Antibody substitutions against a histidine kinase helical domain

The binder covers a helical surface that mixes exposed hydrophobic side chains with amides, a glutamate and several arginines. The target is a signal transduction histidine kinase dimerisation/phosphoacceptor domain-containing protein from Acidobacteriota, possibly just one domain of it, and the binder is an antibody Fv. All structures and outcomes here are computed, and none is measured.

Target sequence: MSSQPAQPSMTEKAIQGETIAQMRTLAHDLSNSIETVMQASYLLAQATLDDTNKRWVELIDKASRDAARINREIRDILRAHS

Starting design: VH: QVQLQETGGGLVQPGGSMKISCVTSGFSLSIFSMSWVRQSPGKGLEWVAEIGTEVNDYTTYYAPSVKGRFTVSRDDSQNMVYLQMNNLRAEDTGIYYCAQFRLKGQGFQYWGQGTTVTVSS VL: DIVLTQTPLTLPVSPGQRATISCRASQSVSNYLFSGLNWYQQKPGQPPKLLVHAASNPASGVPARFSGSGSGTDFTLTIHPVEPEDFATYYCQQSSSYPFTFGGGTKLEIK

Backbone model:
Amino acid sequence: MSSQPAQPSMTEKAIQGETIAQMRTLAHDLSNSIETVMQASYLLAQATLDDTNKRWVELIDKASRDAARINREIRDILRAHS
Amino acid sequence: QVQLQETGGGLVQPGGSMKISCVTSGFSLSIFSMSWVRQSPGKGLEWVAEIGTEVNDYTTYYAPSVKGRFTVSRDDSQNMVYLQMNNLRAEDTGIYYCAQFRLKGQGFQYWGQGTTVTVSS
Amino acid sequence: DIVLTQTPLTLPVSPGQRATISCRASQSVSNYLFSGLNWYQQKPGQPPKLLVHAASNPASGVPARFSGSGSGTDFTLTIHPVEPEDFATYYCQQSSSYPFTFGGGTKLEIK
Repeated sequence: MSSQPAQPSMTEKAIQGETIAQMRTLAHDLSNSIETVMQASYLLAQATLDDTNKRWVELIDKASRDAARINREIRDILRAHS
Repeated sequence: QVQLQETGGGLVQPGGSMKISCVTSGFSLSIFSMSWVRQSPGKGLEWVAEIGTEVNDYTTYYAPSVKGRFTVSRDDSQNMVYLQMNNLRAEDTGIYYCAQFRLKGQGFQYWGQGTTVTVSS
Repeated sequence: DIVLTQTPLTLPVSPGQRATISCRASQSVSNYLFSGLNWYQQKPGQPPKLLVHAASNPASGVPARFSGSGSGTDFTLTIHPVEPEDFATYYCQQSSSYPFTFGGGTKLEIK
């Protein structure tokens, strides 16, 4: 018996395309949220803060930048499958 | 210390094109979305366009009155925001302001002095 | 598009009096975080200056005599007491949904 991996059907390709589109929308929405966090952190860093709060703001900035990088990688993967 | 300064306005004929610029300083441009707002006696204040940050792949938004004719762009390394205006109409005449939209829903905290665009035959 | 209707168009007041300016939105501009309704002052030859954001939060450096209130579709800017430097045009603006829109303005005039 010749056992070959089946190619996606037309229905399966349509479902994959819908899923990719949904994921692109979610990644876009996540980008908006990350952008807001980065902006709020930048603005908070402009305030007069004690050393502890400065460290917290720095951590938020670093974490949000890392989240942005991860989300960009997700968008790049999704773009490659469009 | 935030400063925004528009340049490049002037007189242009209907159907013509013009590119205006916004020079920014005193903040990290790459963090913020930037907008163009115009003002005319006939239409008052009108939000025109916005460009997002690298986080959003520089997503752009346009007012219906300018969509398809205007293109907003940015160069964060040069602290510049641009508005390319094509197929200009008399109703595009006005003062064009560059404005900093700090957080969505919290208004434009900083404005430039504006540059005047006059579309007249 | 969300239409913002300001009333009155012209508001004559004397210094020391209270000025009340209304802005009504054609649909709600509030969400779970804040109301996306902002107020600006503009004097001739100058750009607009942000006075109030998120309906009721004064912008940095804005005198206490300026206050905003309201939610949903009905918003108010109050100036009390009116000072000579307050004679200007006032605009509301929504930043809740694209396209962002401005009210038509209210000119505060000396009585």

Numbering is sequential along each chain. Binder residues carry HC (heavy chain) or LC (light chain), and unprefixed residues belong to the target. Each round alters the current lead, initially the starting design, and is compared with it.

1. What happens with HC S33Y, T53L and E54G? Prediction: The variant binds worse. HC Y33 in CDR-H1 gains a hydrogen bond to E35, but in CDR-H2, HC L53 cannot keep threonine's bond to that glutamate, and HC G54 gives up the salt bridge to R72. HC N56 also loses its bond to E35. The polar losses probably outweigh the new contact.

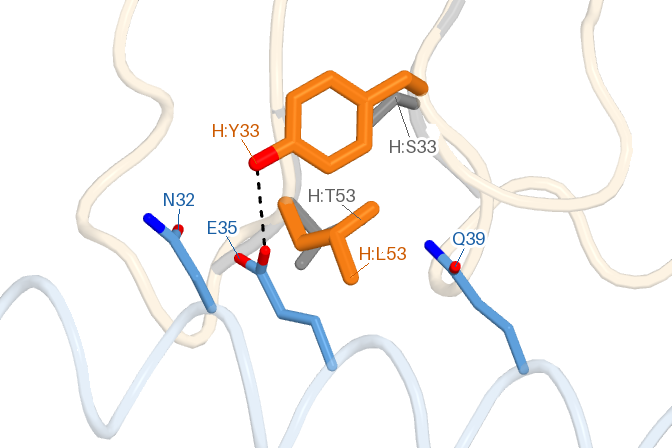
HC S33Y and T53L beside target N32, E35 and Q39, with old side chains gray, new ones orange and target residues blue. Only one of the repeated predictions is pictured each time, with dashes for its possible hydrogen bonds; the text follows the consensus of the predictions, so the two can differ.

2. How do HC S33Y, G52L and F101L fare? Prediction: They come out behind, with no reliable placement on the target. In the lead, HC S33 and G52 only graze E35, and HC F101 in CDR-H3 makes no lasting contact. Two larger side chains may crowd E35, but the cause remains uncertain.

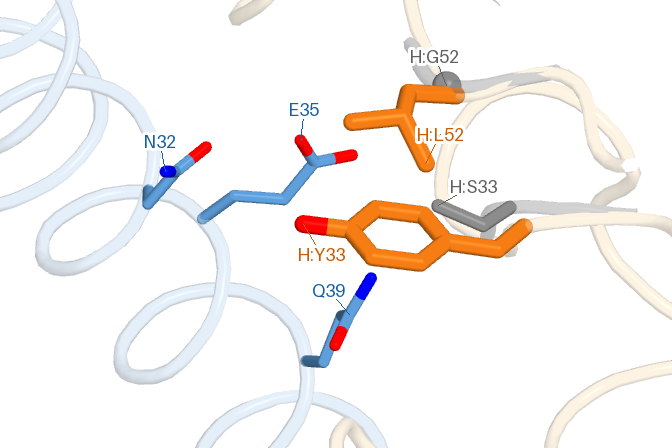
HC S33Y and G52L near target N32, E35 and Q39.

3. What follows from HC I31V, N56S and G107Y? Prediction: A large loss, and the binding geometry becomes uncertain. HC I31 normally rests against Q39 and Y42, while HC N56 hydrogen-bonds to N32 and E35. HC G107 has no steady target contact, but replacing a flexible glycine with tyrosine could reshape CDR-H3.

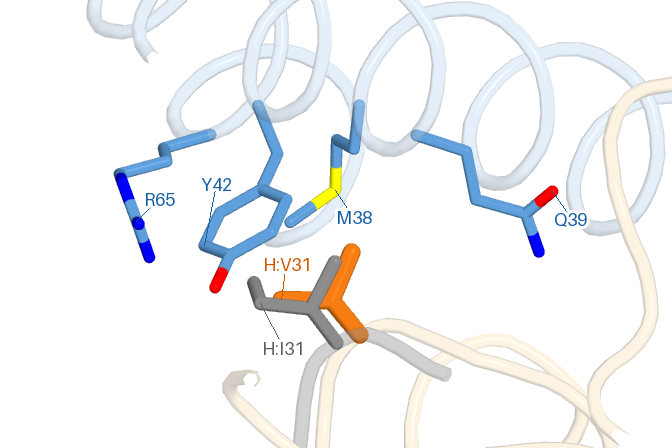
HC I31V with target M38, Q39, Y42 and R65.

4. What is the effect of HC F27G, N56S and D57K? Prediction: Affinity falls. HC D57 pairs with R75 and R79, whereas lysine pairs with D76 and brings a positive charge close to R79, probably a poor exchange. HC S56 trades bonds to N32 and E35 for a backbone bond to R75. HC position 27 only brushes Y42 either way.

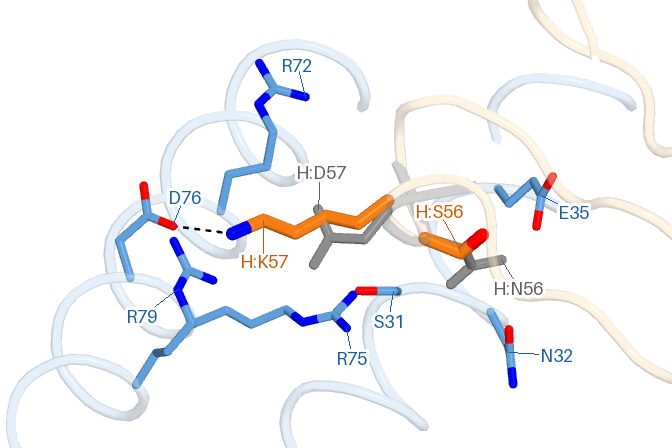
HC D57K and N56S among target N32, E35, R75, D76 and R79.

5. Where do HC I31N, V55W and L103F leave the design? Prediction: Far behind, without a trustworthy pose. All three replace aliphatic contacts: HC I31 on Q39 and Y42, HC L103 on Q39 and L43, and HC V55 among S31, I34, E35, M38 and A68. Tryptophan may be too large for that last niche, though any of the three could contribute.

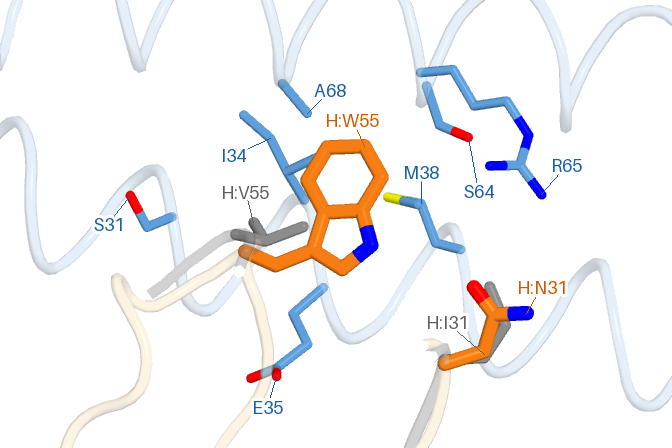
HC V55W and I31N, overlaid on the lead's pose, with target I34, M38, R65 and A68.

6. What comes of HC I31V, D57E and R102N? Prediction: Binding is about the same, so the lead stays. HC V31 keeps the backbone bond to Q39 and the packing on Q39 and Y42. HC E57 still pairs with R75 and R79, although it nears the like-charged D76, and HC N102 lies against L43 as arginine does. Preserved contacts fit the level outcome.

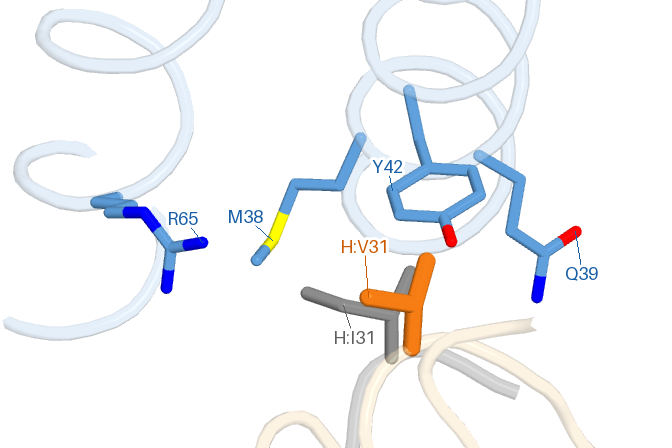
HC I31V facing target M38, Q39, Y42 and R65.

7. How does the design respond to HC I31K, D57E and T59I? Prediction: It is expected to be a weaker binder. HC K31 keeps its backbone bond but stops packing on Q39, and its charge approaches R65. HC E57 behaves as in round 6, and HC position 59 still only skims H28. Lysine is therefore the likeliest cause.

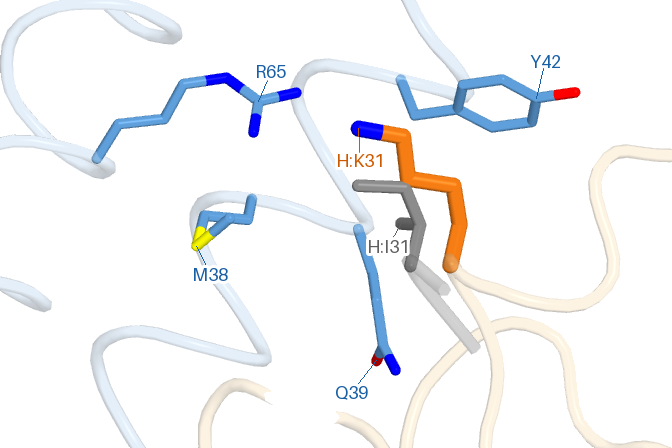
HC I31K near target M38, Q39, Y42 and R65.

8. What do HC T53H and V55Q do? Prediction: Affinity falls sharply, and no dependable pose emerges. The pair removes the hydroxyl that bonds to E35 and puts a polar amide where valine meets I34, M38 and A68. This stretch of CDR-H2 seems to suit compact side chains, though the two effects cannot be separated.

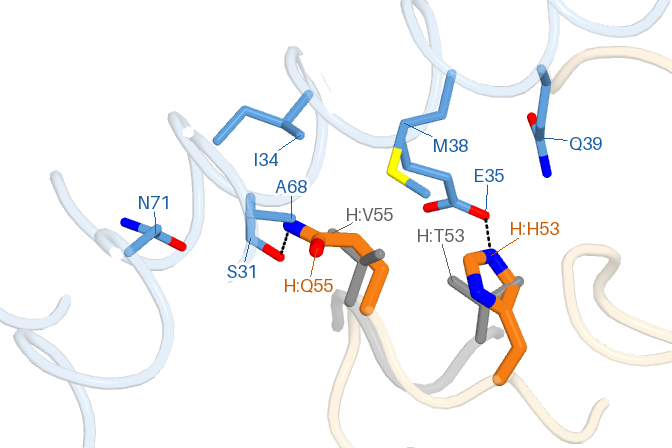
HC V55Q and T53H with target I34, E35, M38 and A68.

9. What results from HC S33E, V55L and L103A? Prediction: A loss. HC E33 hydrogen-bonds to Q39 but sets a negative charge against E35. HC L55 keeps the backbone bonds to S31 and R75 yet loses M38, and HC A103 no longer reaches L43. Repulsion and thinner packing could both matter, despite a new contact between HC F27 and Y42.

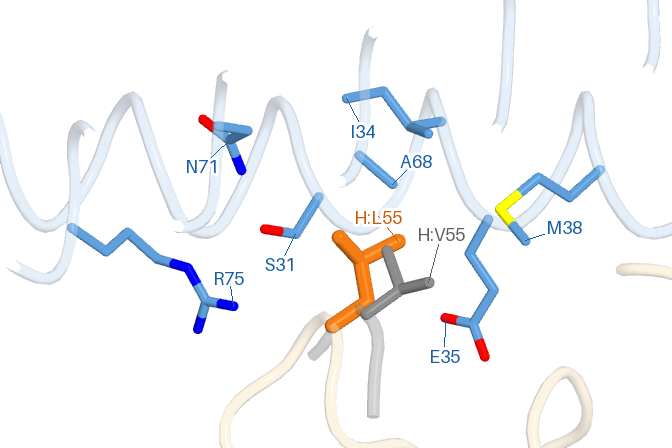
HC V55L among target S31, I34, E35, M38, A68 and R75.

10. What happens with HC S28D, I31V and N56S? Prediction: The variant comes out ahead and becomes the current lead. HC D28 and V31 preserve their predecessors' contacts with Y42 and, for valine, Q39. HC S56 bonds to E35 but no longer to N32, HC T59 now rests on H28, and HC D57 loses its R75 bridge. These shifts do not clearly explain the gain. Round 3 shares two of these substitutions, so HC G107Y probably hurts there, HC S28D helps here, or both.

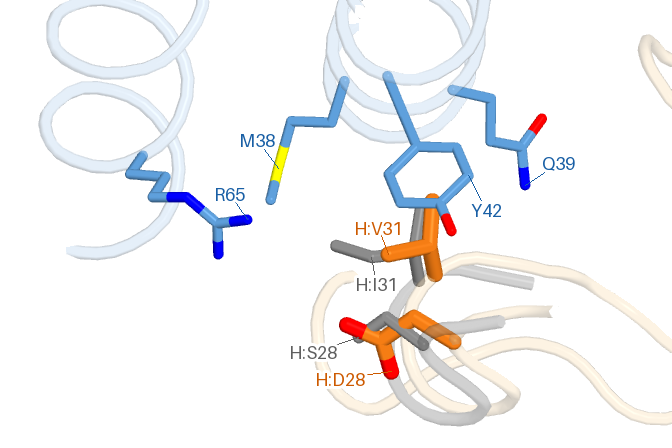
HC I31V and S28D beside target M38, Q39, Y42 and R65.

11. How do HC S33G, S56D and L103I fare? Prediction: They come out behind. HC D56 finds a hydrogen bond to H28, but replaces a bond to E35 with a like charge, the most plausible penalty. HC I103 keeps leucine's contacts with Q39, A40 and L43, and HC G33, like serine, has little contact. A new backbone bond from HC K104 to Q39 does not appear to compensate.

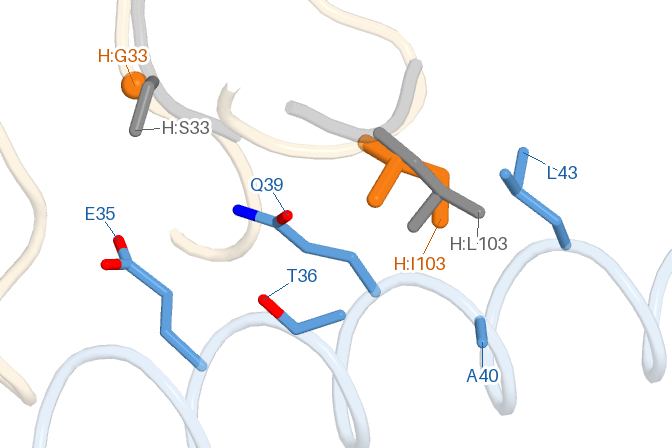
HC L103I and S33G with target E35, Q39, A40 and L43.

12. What follows from HC V31L and R102L? Prediction: The design binds worse. HC L31 holds the backbone bond and Y42 but no longer packs on Q39, while HC L102 still meets L43. HC T59 also slips off H28. Branching near the backbone, as in valine and isoleucine, may fit HC position 31 better.

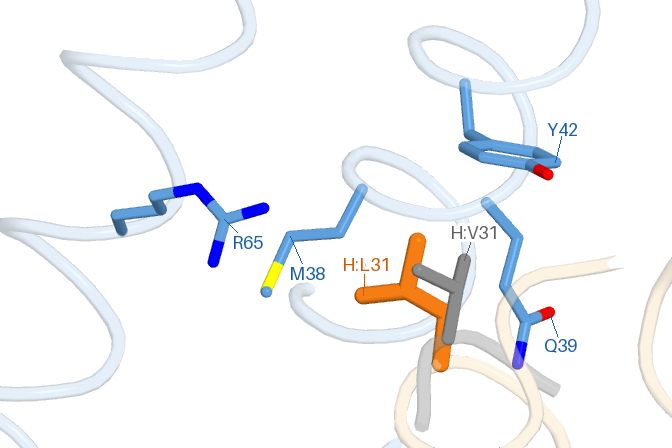
HC V31L against target M38, Q39, Y42 and R65.

13. What is the effect of HC G52R, HC F101I and LC Y32N? Prediction: Affinity rises, and all three are carried forward. Where glycine hardly reaches E35, HC R52 forms a salt bridge with it. Neither HC position 101 nor LC position 32, in CDR-L1, contacts the target steadily before or after. The charge pairing is the visible explanation, though indirect effects remain possible.

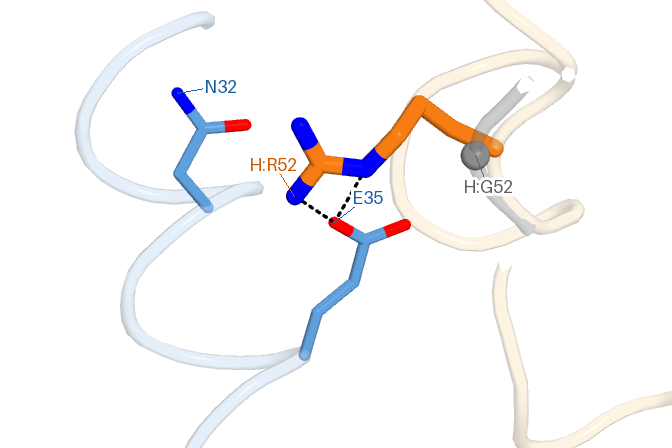
HC G52R next to target N32 and E35.

14. What comes of HC S33Y and LC L33G? Prediction: Another gain, making this the current lead. Replacing a serine that only grazes Q39, HC Y33 packs on E35 and hydrogen-bonds to it. HC S56 adds a backbone bond to E35 and HC E54 regains its R72 bridge, while HC R52 loses its bridge to E35. LC position 33 stays off the target. HC S33Y also appears in rounds 1 and 2, so its value may depend on the accompanying residues.

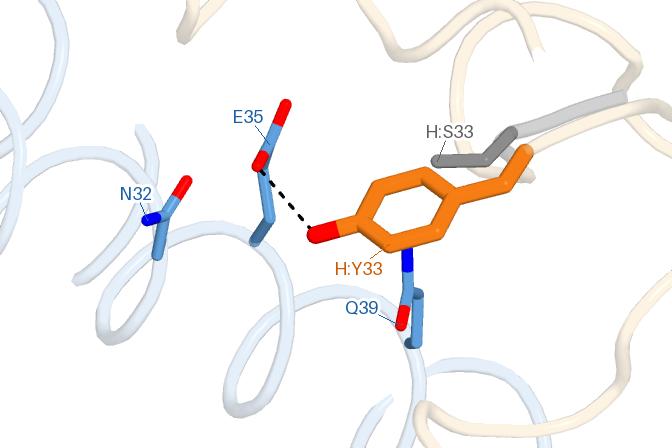
HC S33Y alongside target N32, E35 and Q39.

15. Where do HC F27V, F32W and S56T leave the design? Prediction: It is expected to be a much weaker binder. HC W32 covers Q39, Y42 and L43 as phenylalanine does, and HC position 27 remains marginal. HC T56 keeps a side-chain bond to E35 and packs on S31, N32 and E35, but loses the backbone bond. Such modest contact changes leave the size of the loss unexplained.

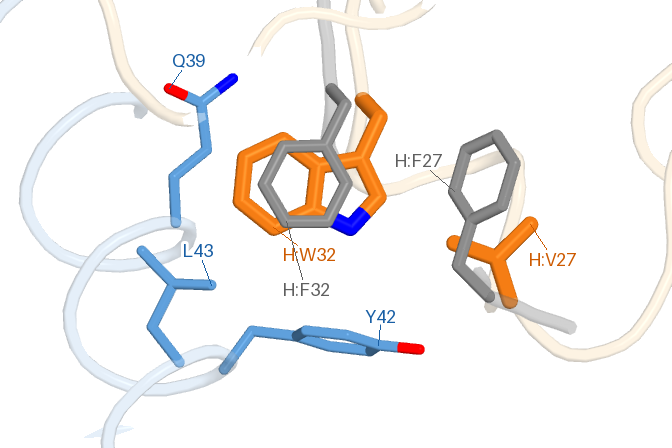
HC F32W and F27V with target Q39, Y42 and L43.

The best design overall comes from round 14 and carries HC S28D, I31V, S33Y, G52R, N56S and F101I, with LC Y32N and L33G. It is predicted to bind far better than the start, with moderate confidence in the modelled interface.

Final design: VH: QVQLQETGGGLVQPGGSMKISCVTSGFDLSVFYMSWVRQSPGKGLEWVAEIRTEVSDYTTYYAPSVKGRFTVSRDDSQNMVYLQMNNLRAEDTGIYYCAQIRLKGQGFQYWGQGTTVTVSS VL: DIVLTQTPLTLPVSPGQRATISCRASQSVSNNGFSGLNWYQQKPGQPPKLLVHAASNPASGVPARFSGSGSGTDFTLTIHPVEPEDFATYYCQQSSSYPFTFGGGTKLEIK

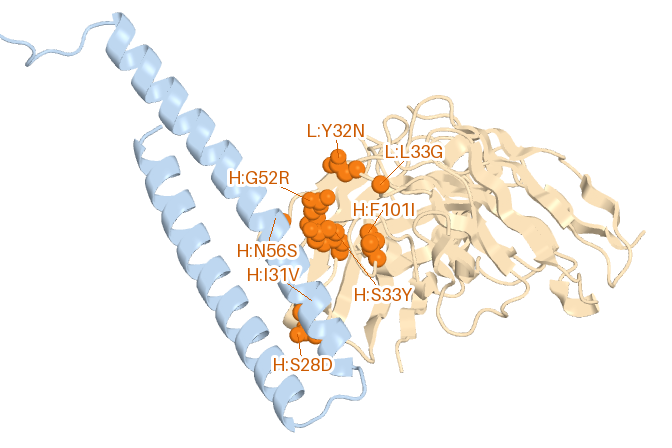
The final complex, with the target pale blue, the binder pale orange and side chains that differ from the start as orange spheres.

What does this target want from a binder? The predictions favor an interface carried by the heavy chain, although grouped substitutions make individual preferences tentative. Around E35 they favor hydrogen-bond donors: HC Y33, T53 and S56, with HC R52 nearby, finally bonding to N32. The target's arginines suit acids, with HC E54 facing R72 and HC D57 facing R75 and R79.

Compact HC V55 fits among I34, M38 and A68. The patch around Q39, Y42 and L43 suits β-branched HC V31, aromatic HC F32 and aliphatic HC L103, with the backbones of HC D28 and V31 supplying hydrogen bonds.

The predictions disfavor acids at HC positions 33 and 56 beside E35, lysine near R65 or R79, larger residues at HC positions 53 and 55, and trimming HC L103 to alanine. HC G107Y and the round 15 combination also warrant caution.